# Reading an antibody interface on a HotDog ACOT-type protein, swap by swap

The target is a bacterial HotDog ACOT-type domain-containing protein, possibly a single domain of it: MAKKELVIKVVAMPRDINPDGDMFGGWILSQMDLAAYLHVRKHTRARVVTVAIDNIVFHHPVFIGDCLICYAITEKIGRTSITVKIDVIVERKEGHAQQQVTEGRFTFVAIGEDKKPVPLING

The starting binder is an antibody Fv: VH: EVQLQESGAELMKPGASVKISCKATGYTFTFGNVEWIKQRPGHSLEWIGEINDAIDKAYYNEKVKGKVTFTADASSNTAYMQLSSLTSEDSAVYYCARTFNMGQYWGQGTTLTVSS VL: DIELTQSPATLSVTPGDSVSLSCRASQSVSRLLHWYQQKSHESPRLLIKYAKRRESGIPSRFSGSGSGTDFTLSINSVETEDFGVYFCQQQYSRPYTFGGGTKLDIK

The two are predicted to dock like this:
Amino acid sequence: MAKKELVIKVVAMPRDINPDGDMFGGWILSQMDLAAYLHVRKHTRARVVTVAIDNIVFHHPVFIGDCLICYAITEKIGRTSITVKIDVIVERKEGHAQQQVTEGRFTFVAIGEDKKPVPLING
Amino acid sequence: EVQLQESGAELMKPGASVKISCKATGYTFTFGNVEWIKQRPGHSLEWIGEINDAIDKAYYNEKVKGKVTFTADASSNTAYMQLSSLTSEDSAVYYCARTFNMGQYWGQGTTLTVSS
Amino acid sequence: DIELTQSPATLSVTPGDSVSLSCRASQSVSRLLHWYQQKSHESPRLLIKYAKRRESGIPSRFSGSGSGTDFTLSINSVETEDFGVYFCQQQYSRPYTFGGGTKLDIK
């Protein structure tokens, strides 16, 4: 099996918490999207945009101070699109336990200056 | 719905080895964490360890170091625990467990009996 | 290893009584403390996660409280189906130890 790439390691800061002290799912998704984007840039120099986010599953909460770690693996490469699976692990601030907290799939499309799809690899 | 199905009860002789399986079925199984728990008759639950296939890591309770080995096969959605050099102290019910989509799931338990 | 001490070891009550079960950790486990119910010849069943969060499908008569080292599982108006053994588990530091259990018996 191809190895997953560790792309992002970031501390959950208090500015993105819900009233219960958990990090908002939206913040977690933004980190996953960023990780997917950074991973995709290794396959293309073209401008890419996120066109779909699928199969998001939250397994465990993320707390303030946790270290959020995003792993990426390419699942599918099309002519103009690429789909990346993101797995999110946290290292708990206290206790150092690691848990898989979220997973999801992000699809990007390469676009040209006219904003229309172009091949991922421009010759 | 997610379900964990463990392999059936085992009757083993001292010194043997056994491999207990834990197969996940239901909603999309993805790389994840499976925990293993032991319970001897009349005793509390004992955390044996866990395998996290997403990062290719296994963690063992120090009390079972050298006794157990965890593996996982993502293509078949199955986790395995192998116990070696069995003694009567290994006689117990063994559970697998995992968390998926904010829910926790347990296998039905595998009864291992080690007797001469 | 983090030790979890549950008290009392056995609690005999009549259906309709309200009870509290204690779990004390040898060091802080923050809110990474979970409660399980186990009935005879069954797998454990998660009741409360992260000290206070009731698992889906668990009746509202079950509640959890506490943080750090002292935790409580409360059952308001015990029903006959609630008799069994209750375990706490910490998920703060490996190994993720369990308490010795509290047996809830009918009086």
């Amino acid at each position: 099996m191809a190895k997953k790439e560790l792309v992002i390691k970031v501390v959950a800061m208090p500015r993105d918490i819900n009233p219960d002290g958990d990090m908002f799912g939206g913040w977690i998704l933004s980190q996953m999207d960023l990780a997917a984007y950074l991973h995709v840039r290794k396959h293309t120099r073209a401008r890419v945009v996120t066109v779909a986010i699928d199969n998001i599953v939250f397994h465990h909460p993320v707390f303030i101070g946790d270290c959020l770690i995003c792993y990426a693996i390419t699942e599918k490469i099309g002519r103009t699109s690429i789909t990346v699976k993101i797995d999110v692990i946290v290292e708990r601030k206290e206790g150092h336990a690691q848990q898989q907290v979220t997973e999801g799939r992000f699809t990007f499309v390469a676009i040209g200056e006219d904003k229309k799809p172009v091949p991922l690899i421009n010759g | 719905e997610v379900q964990l199905q463990e392999s059936g009860a085992e009757l083993m002789k001292p010194g043997a080895s056994v491999k207990i399986s834990c197969k996940a079925t239901g909603y999309t199984f993805t790389f994840g964490n499976v925990e293993w728990i032991k319970q001897r008759p009349g005793h509390s639950l004992e955390w044996i360890g866990e395998i996290n296939d997403a990062i290719d890591k296994a963690y063992y309770n120090e009390k079972v170091k050298g006794k157990v080995t965890f593996t996982a096969d993502a293509s078949s959605n199955t986790a395995y625990m192998q116990l070696s050099s069995l003694t009567s102290e290994d006689s117990a019910v063994y559970y697998c467990a995992r968390t998926f989509n904010m829910g926790q799931y347990w296998g039905q338990g595998t009864t291992l009996t080690v007797s001469s | 290893d983090i030790e979890l001490t549950q008290s009392p070891a056995t609690l005999s009550v009549t259906p309709g009584d309200s009870v509290s079960l204690s779990c004390r950790a040898s060091q802080s486990v923050s809110r990474l403390l979970h409660w399980y119910q186990q009935k005879s010849h069954e797998s454990p069943r998660l009741l409360i996660k992260y000290a206070k969060r009731r698992e889906s499908g668990i009746p509202s008569r079950f509640s959890g409280s506490g943080s750090g080292t002292d935790f409580t599982l409360s059952i308001n108006s015990v029903e006959t189906e609630d008799f069994g053994v209750y375990f706490c588990q910490q998920q703060y530091s490996r190994p993720y130890t369990f308490g010795g259990g509290t047996k809830l018996d009918i009086k």

The site spans strands and loops. The heavy chain meets the target's Val57 to Pro61 stretch, along with Tyr71, Lys85, Ile89 and Gln98. The light chain reaches Asp22, His60, Pro61, Phe63 and parts of the Glu94 to Gln99 stretch.

Every structure and outcome here is a computed prediction, and none comes from an assay. Each variant is compared with the parent, the best design so far. Antibody residues are marked heavy or light and numbered sequentially along each chain; unmarked residues are the target's.

## 1. Heavy F100L

What happens when leucine replaces this CDR-H3 phenylalanine?

Prediction: Binding is weaker, so the parent stays. Heavy Phe100 packs on His59, whereas the leucine variant cannot be placed with confidence. A flat aromatic ring may suit the histidine better than a branched aliphatic group does.

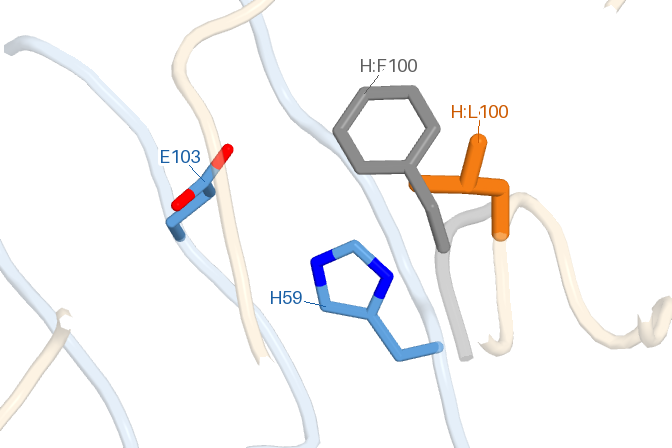
Heavy F100L is shown near His59 and Glu103, with the old side chain gray, the new one orange and target residues blue. Here and below, any dashes link polar atoms that lie close in one sampled model; the discussion ignores those that don't recur across predictions.

## 2. Light R53Y

How does tyrosine fare in place of this CDR-L2 arginine?

Prediction: The swap is computed to be strongly unfavorable and is dropped. Light Arg53 forms a salt bridge with Asp22, which a neutral tyrosine cannot reproduce. Losing that charge pair is a likely cause, though the variant has no reliable pose to inspect.

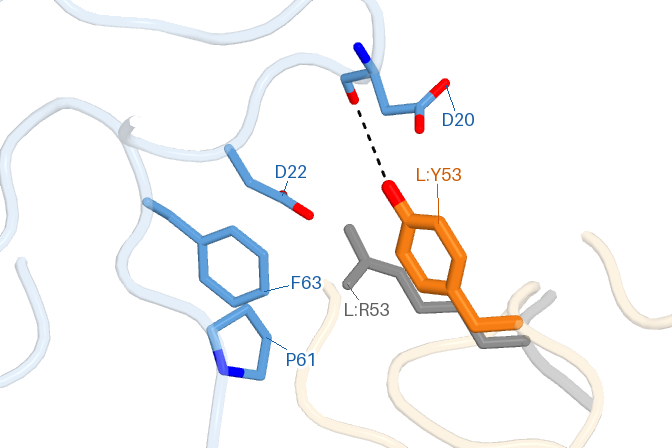
Light R53Y is shown with Asp20, Asp22, Pro61 and Phe63.

## 3. Heavy F31T

What does a small polar residue do at this CDR-H1 position?

Prediction: Affinity is about the same, and the parent is kept. Heavy Phe31 only grazes Lys85, and the threonine only brushes Gln100 and Glu103. Neither seems to contribute much.

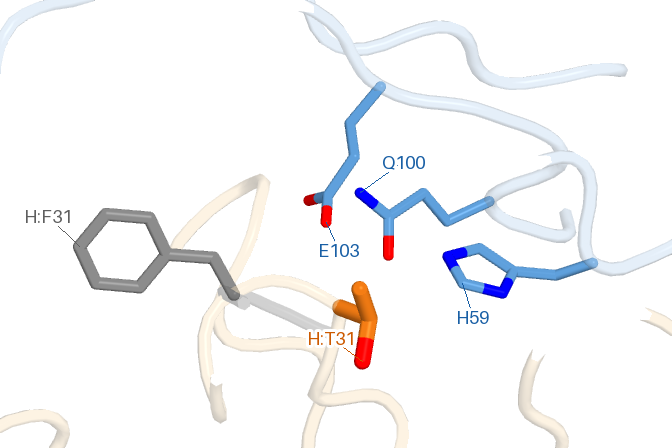
Heavy F31T is shown with His59, Gln100 and Glu103, the old binder overlaid on the new pose.

## 4. Heavy F31I

And if the same position takes a hydrophobic isoleucine?

Prediction: Computed binding holds level, so heavy Phe31 remains. The isoleucine trades the faint Lys85 contact for no lasting contact at all, and heavy Thr99 stops packing on His59. Position 31 appears tolerant of both size and polarity.

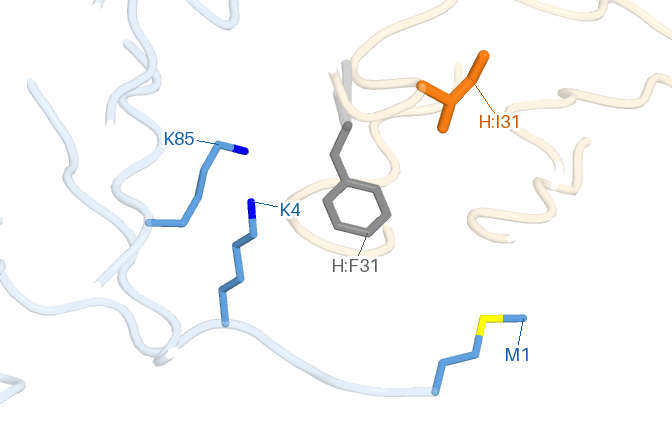
Heavy F31I is shown with Met1, Lys4 and Lys85.

## 5. Heavy I55M and light Y50M

What follows from putting methionine into both CDR-H2 and CDR-L2?

Prediction: Predicted affinity is much lower, and both swaps are discarded. In the parent, heavy Ile55 packs on Tyr71 and Ile89, while light Tyr50 hydrogen-bonds to His60 and packs on Pro61 and Phe63. The variant's pose is uncertain. Flexible methionine lacks both isoleucine's branching and tyrosine's ring and hydroxyl, so either swap could be responsible.

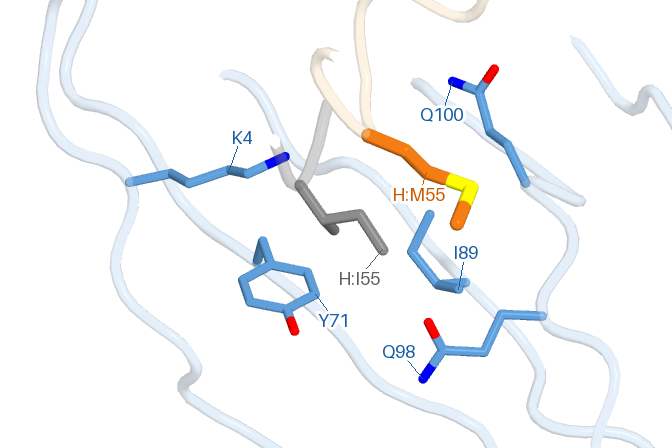
Heavy I55M is shown with Lys4, Tyr71, Ile89, Gln98 and Gln100.

## 6. Light R94Y

How does this CDR-L3 position respond when arginine becomes tyrosine?

Prediction: The result is a predicted gain, and this variant becomes the parent. Light Arg94 only skims His96, Ala97 and Gln98. The tyrosine packs on Ala97 and hydrogen-bonds to the Gln98 backbone, probably because its rigid ring offers a better packing surface. Elsewhere, heavy Asn33 gains a hydrogen bond to the Gln100 backbone and heavy Arg98 gains one to Gln100, while heavy Thr99 loses its His59 packing.

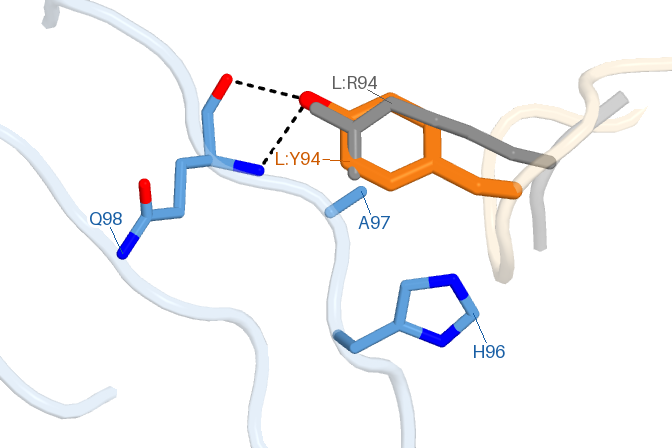
Light R94Y is shown with His96, Ala97 and Gln98.

## 7. Heavy Y27F and heavy F29Y

What if one CDR-H1 ring gives up a hydroxyl and another acquires one?

Prediction: Computed affinity is essentially unchanged, and neither swap is kept. Heavy position 27 has no steady target contact either way. Heavy Tyr29 packs on His59 and Glu103, where the phenylalanine had no stable contact, and heavy Thr99 regains His59. However, hydrogen bonds from heavy Thr30 to Glu103 and heavy Arg98 to Gln100 disappear, so the changes may cancel.

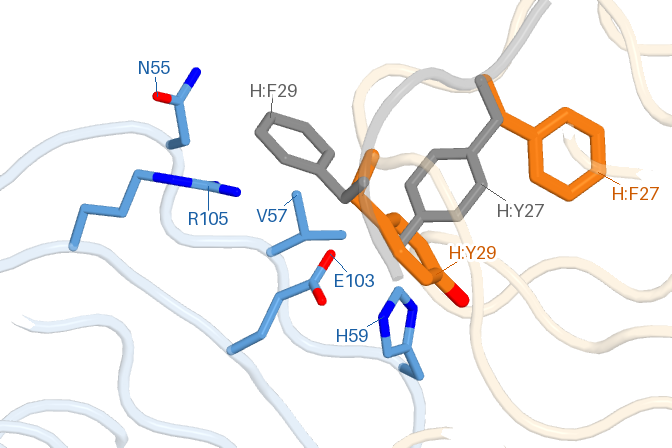
Heavy Y27F and F29Y are shown with Val57, His59, Glu103 and Arg105.

## 8. Heavy N33Q and light Y92S

What comes of a longer amide in CDR-H1 together with a smaller residue in CDR-L3?

Prediction: Predicted binding is stronger, and both swaps carry forward. Heavy Asn33 hydrogen-bonds to the Gln100 backbone; glutamine reaches the backbones of both Gln98 and Gln100 and also packs on Gln100. Light Tyr92 packs on Glu94, whereas serine hydrogen-bonds to the Gly95 backbone and pairs its own backbone with those of His96 and Ala97.

Light Ser28 also gains a hydrogen bond to Glu94 and light Ser93 packs on Gly95, though heavy Arg98 loses its bond to Gln100. Removing the ring may let the loops draw closer, but the credit cannot be divided between the swaps.

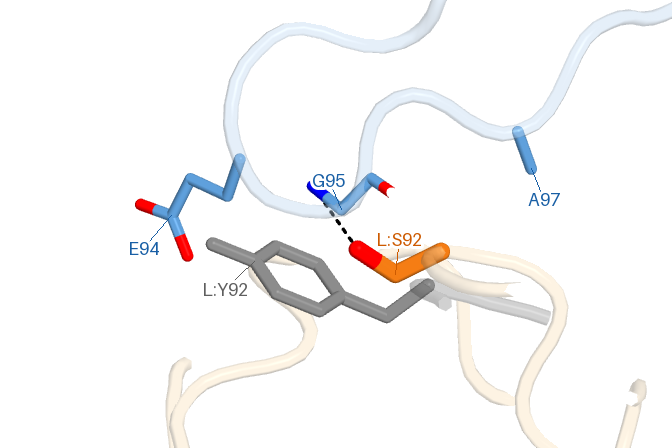
Light Y92S is shown with Glu94, Gly95 and Ala97.

## 9. Heavy N52I and heavy F100Y

How do an isoleucine in CDR-H2 and a tyrosine in CDR-H3 fare together?

Prediction: The pair is computed to be favorable and joins the parent. Heavy Asn52 makes only glancing contact with Ile89 and Gln100, while isoleucine packs on Gln98, plausibly against its nonpolar stem. Heavy Tyr100 packs on Val57 and His59 just as the phenylalanine does, preserving the ring that leucine lacked. Neither swap is tested alone.

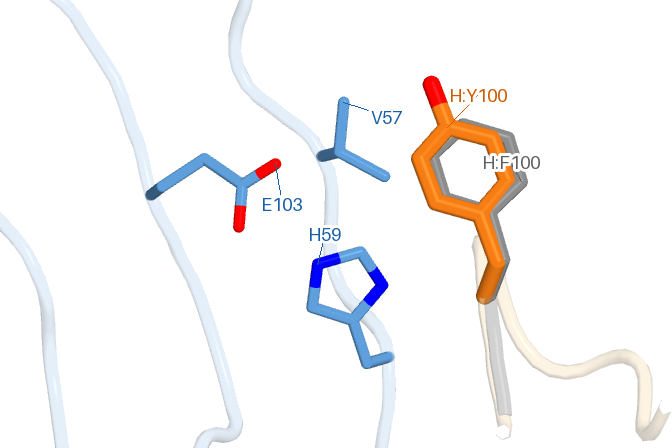
Heavy F100Y is shown with Val57, His59 and Glu103.

## 10. Light V29L

What does one extra carbon do in CDR-L1?

Prediction: There is no clear change in computed binding, so light Val29 stays. Both side chains lie at the fringe of Glu94. Light Ser30 gains packing on Glu94 as light Ser28 loses its hydrogen bond there, apparently an even trade.

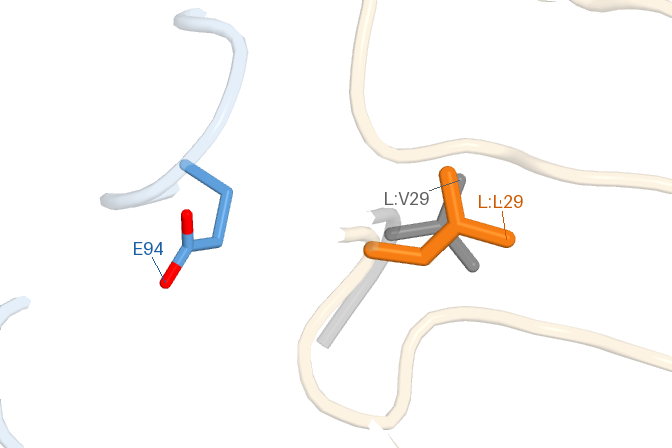
Light V29L is shown with Glu94.

## 11. Heavy Q33N and light Y94R

What happens when these two positions return to their starting residues?

Prediction: This is a predicted loss, and the parent keeps heavy Gln33 and light Tyr94. The shorter asparagine gives up the backbone hydrogen bonds to Gln98 and Gln100. The arginine only grazes Gln98, without tyrosine's Ala97 packing or backbone bond.

Light Ser92 shifts its hydrogen bond from the Gly95 backbone to that of Glu94, light Leu32 leaves Phe63, and light Tyr96 loses its bond to the Gln98 backbone. The pattern supports the value of backbone contacts without isolating either swap.

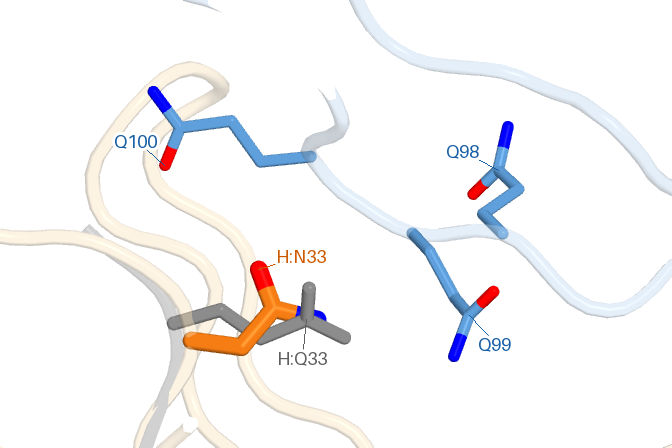
Heavy Q33N is shown with Gln98, Gln99 and Gln100.

## 12. Light Y50R

How does arginine compare with tyrosine at this CDR-L2 position?

Prediction: Predicted binding is far weaker, so light Tyr50 stays. Arginine still packs on Pro61 and Phe63 but lacks the hydrogen bond to His60. The salt bridge from light Arg53 to Asp22 also goes, as do the bonds from light Ser92 to the Gly95 and Ala97 backbones. Tyrosine may help seat the light chain, which would also fit the variant carrying methionine here.

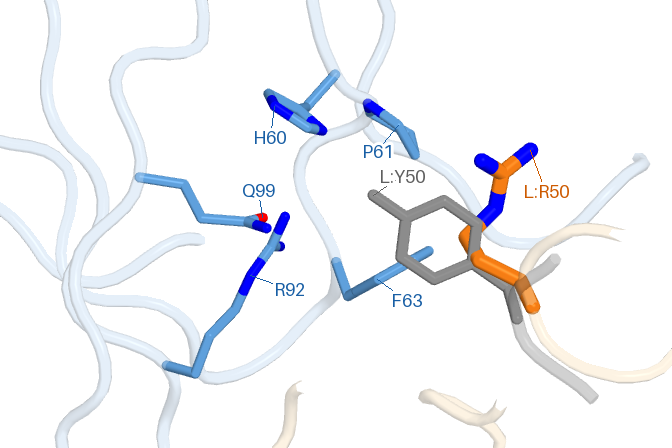
Light Y50R is shown with His60, Pro61, Phe63, Arg92 and Gln99.

## 13. Light Y96R

What does the same exchange do in CDR-L3?

Prediction: Predicted affinity is higher, making this variant the parent. Light Tyr96 packs on Ala97 and hydrogen-bonds to the Gln98 backbone; arginine keeps only the hydrogen bond. Its guanidinium group is a good donor for backbone oxygens, but the contacts alone do not explain the gain.

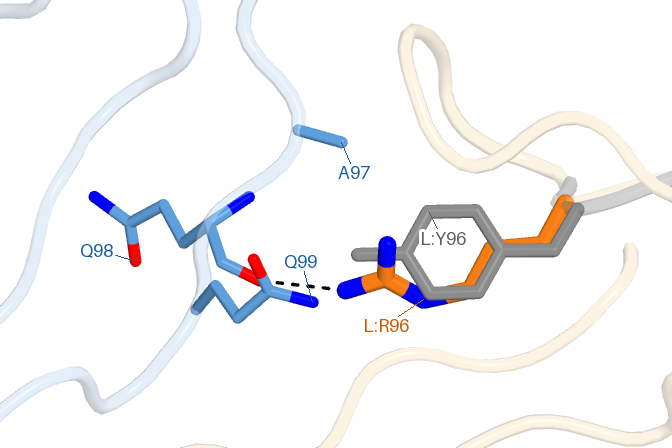
Light Y96R is shown with Ala97, Gln98 and Gln99.

## 14. Heavy F29S

What if serine replaces this CDR-H1 ring?

Prediction: The swap is computed to be neutral and is not adopted. Heavy Phe29 has no persistent target contact, while serine hydrogen-bonds to Glu103. That bond may do little more than replace bonds to water.

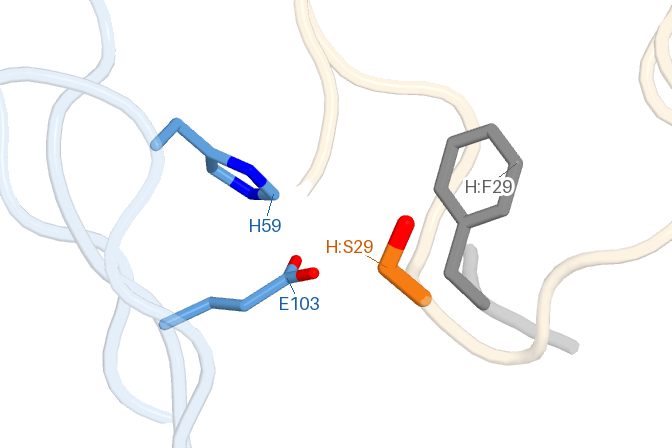
Heavy F29S is shown with His59 and Glu103.

## 15. Heavy Q104E and light K52N

What is the effect of adding a negative charge in CDR-H3 and removing a positive one in CDR-L2?

Prediction: Computed binding stays about level, and the parent stands. Neither position holds a contact with the target before or after, which probably explains the indifference.

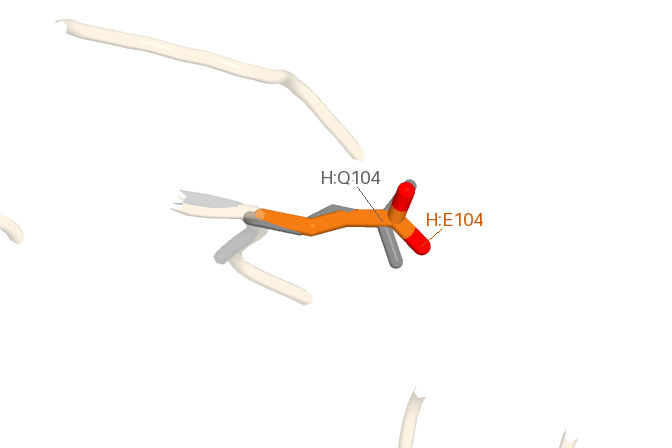
Heavy Q104E is shown with no target residue close enough to draw.

## 16. Heavy M102F

How does a ring fare in place of this CDR-H3 methionine?

Prediction: Modelled affinity is much the same, so heavy Met102 remains. Both residues pack on Phe58, His59 and His60. Phenylalanine adds Pro61 and a backbone-to-backbone hydrogen bond with His59, yet these contacts bring no evident advantage.

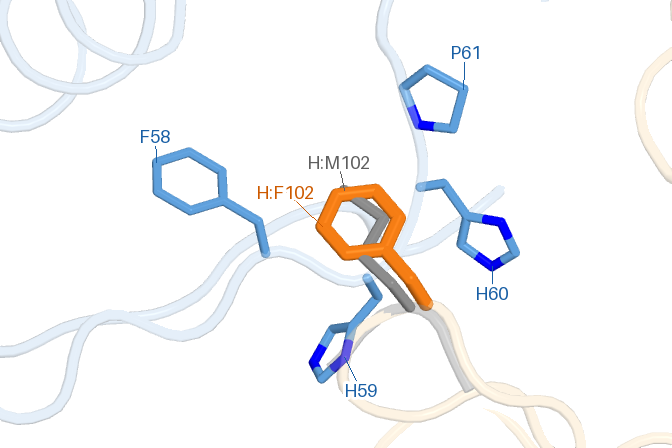
Heavy M102F is shown with Phe58, His59, His60 and Pro61.

## What this target wants from a binder

The best design is variant 13, which carries heavy N33Q, N52I and F100Y with light Y92S, R94Y and Y96R. Its interface is modelled with confidence, and its predicted binding is far stronger than the starting antibody's.

Its sequence is: VH: EVQLQESGAELMKPGASVKISCKATGYTFTFGQVEWIKQRPGHSLEWIGEIIDAIDKAYYNEKVKGKVTFTADASSNTAYMQLSSLTSEDSAVYYCARTYNMGQYWGQGTTLTVSS VL: DIELTQSPATLSVTPGDSVSLSCRASQSVSRLLHWYQQKSHESPRLLIKYAKRRESGIPSRFSGSGSGTDFTLSINSVETEDFGVYFCQQQSSYPRTFGGGTKLDIK

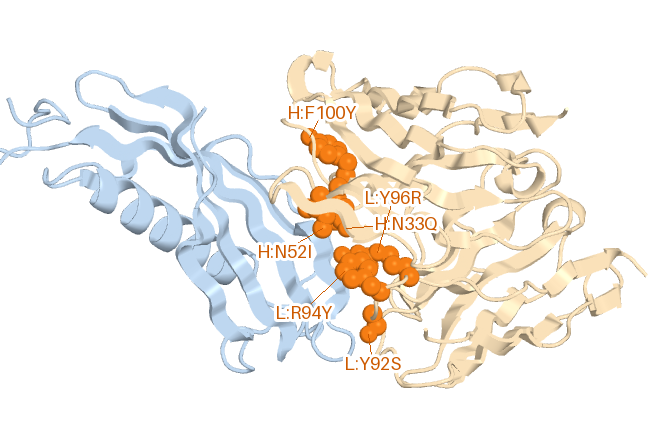
The final complex shows the target in pale blue, the binder in pale orange and side chains that differ from the start as orange spheres.

The predictions favor close contact with the target's Gly95 to Gln100 stretch, especially its backbone. Light Tyr94 supplies a ring and a hydrogen bond, and light Arg96 a long donor, each supported by a single swap. Small light Ser92, the longer amide of heavy Gln33 and hydrophobic heavy Ile52 also fit here, though their evidence comes from pairs.

Around Val57 to Phe63, the predictions favor an aromatic ring at heavy 100, a large hydrophobic residue at heavy 102 and tyrosine at light 50. Light 53 is best left as arginine, paired with Asp22. Keeping heavy Ile55 against Tyr71 and Ile89 is prudent, although it is never changed alone.

The choices to avoid are leucine at heavy 100, tyrosine at light 53, arginine at light 50, and the methionine pair at heavy 55 and light 50. The swaps tried at heavy 27, 29, 31 and 104 and light 29 and 52 offer no predicted advantage, even when they add a contact.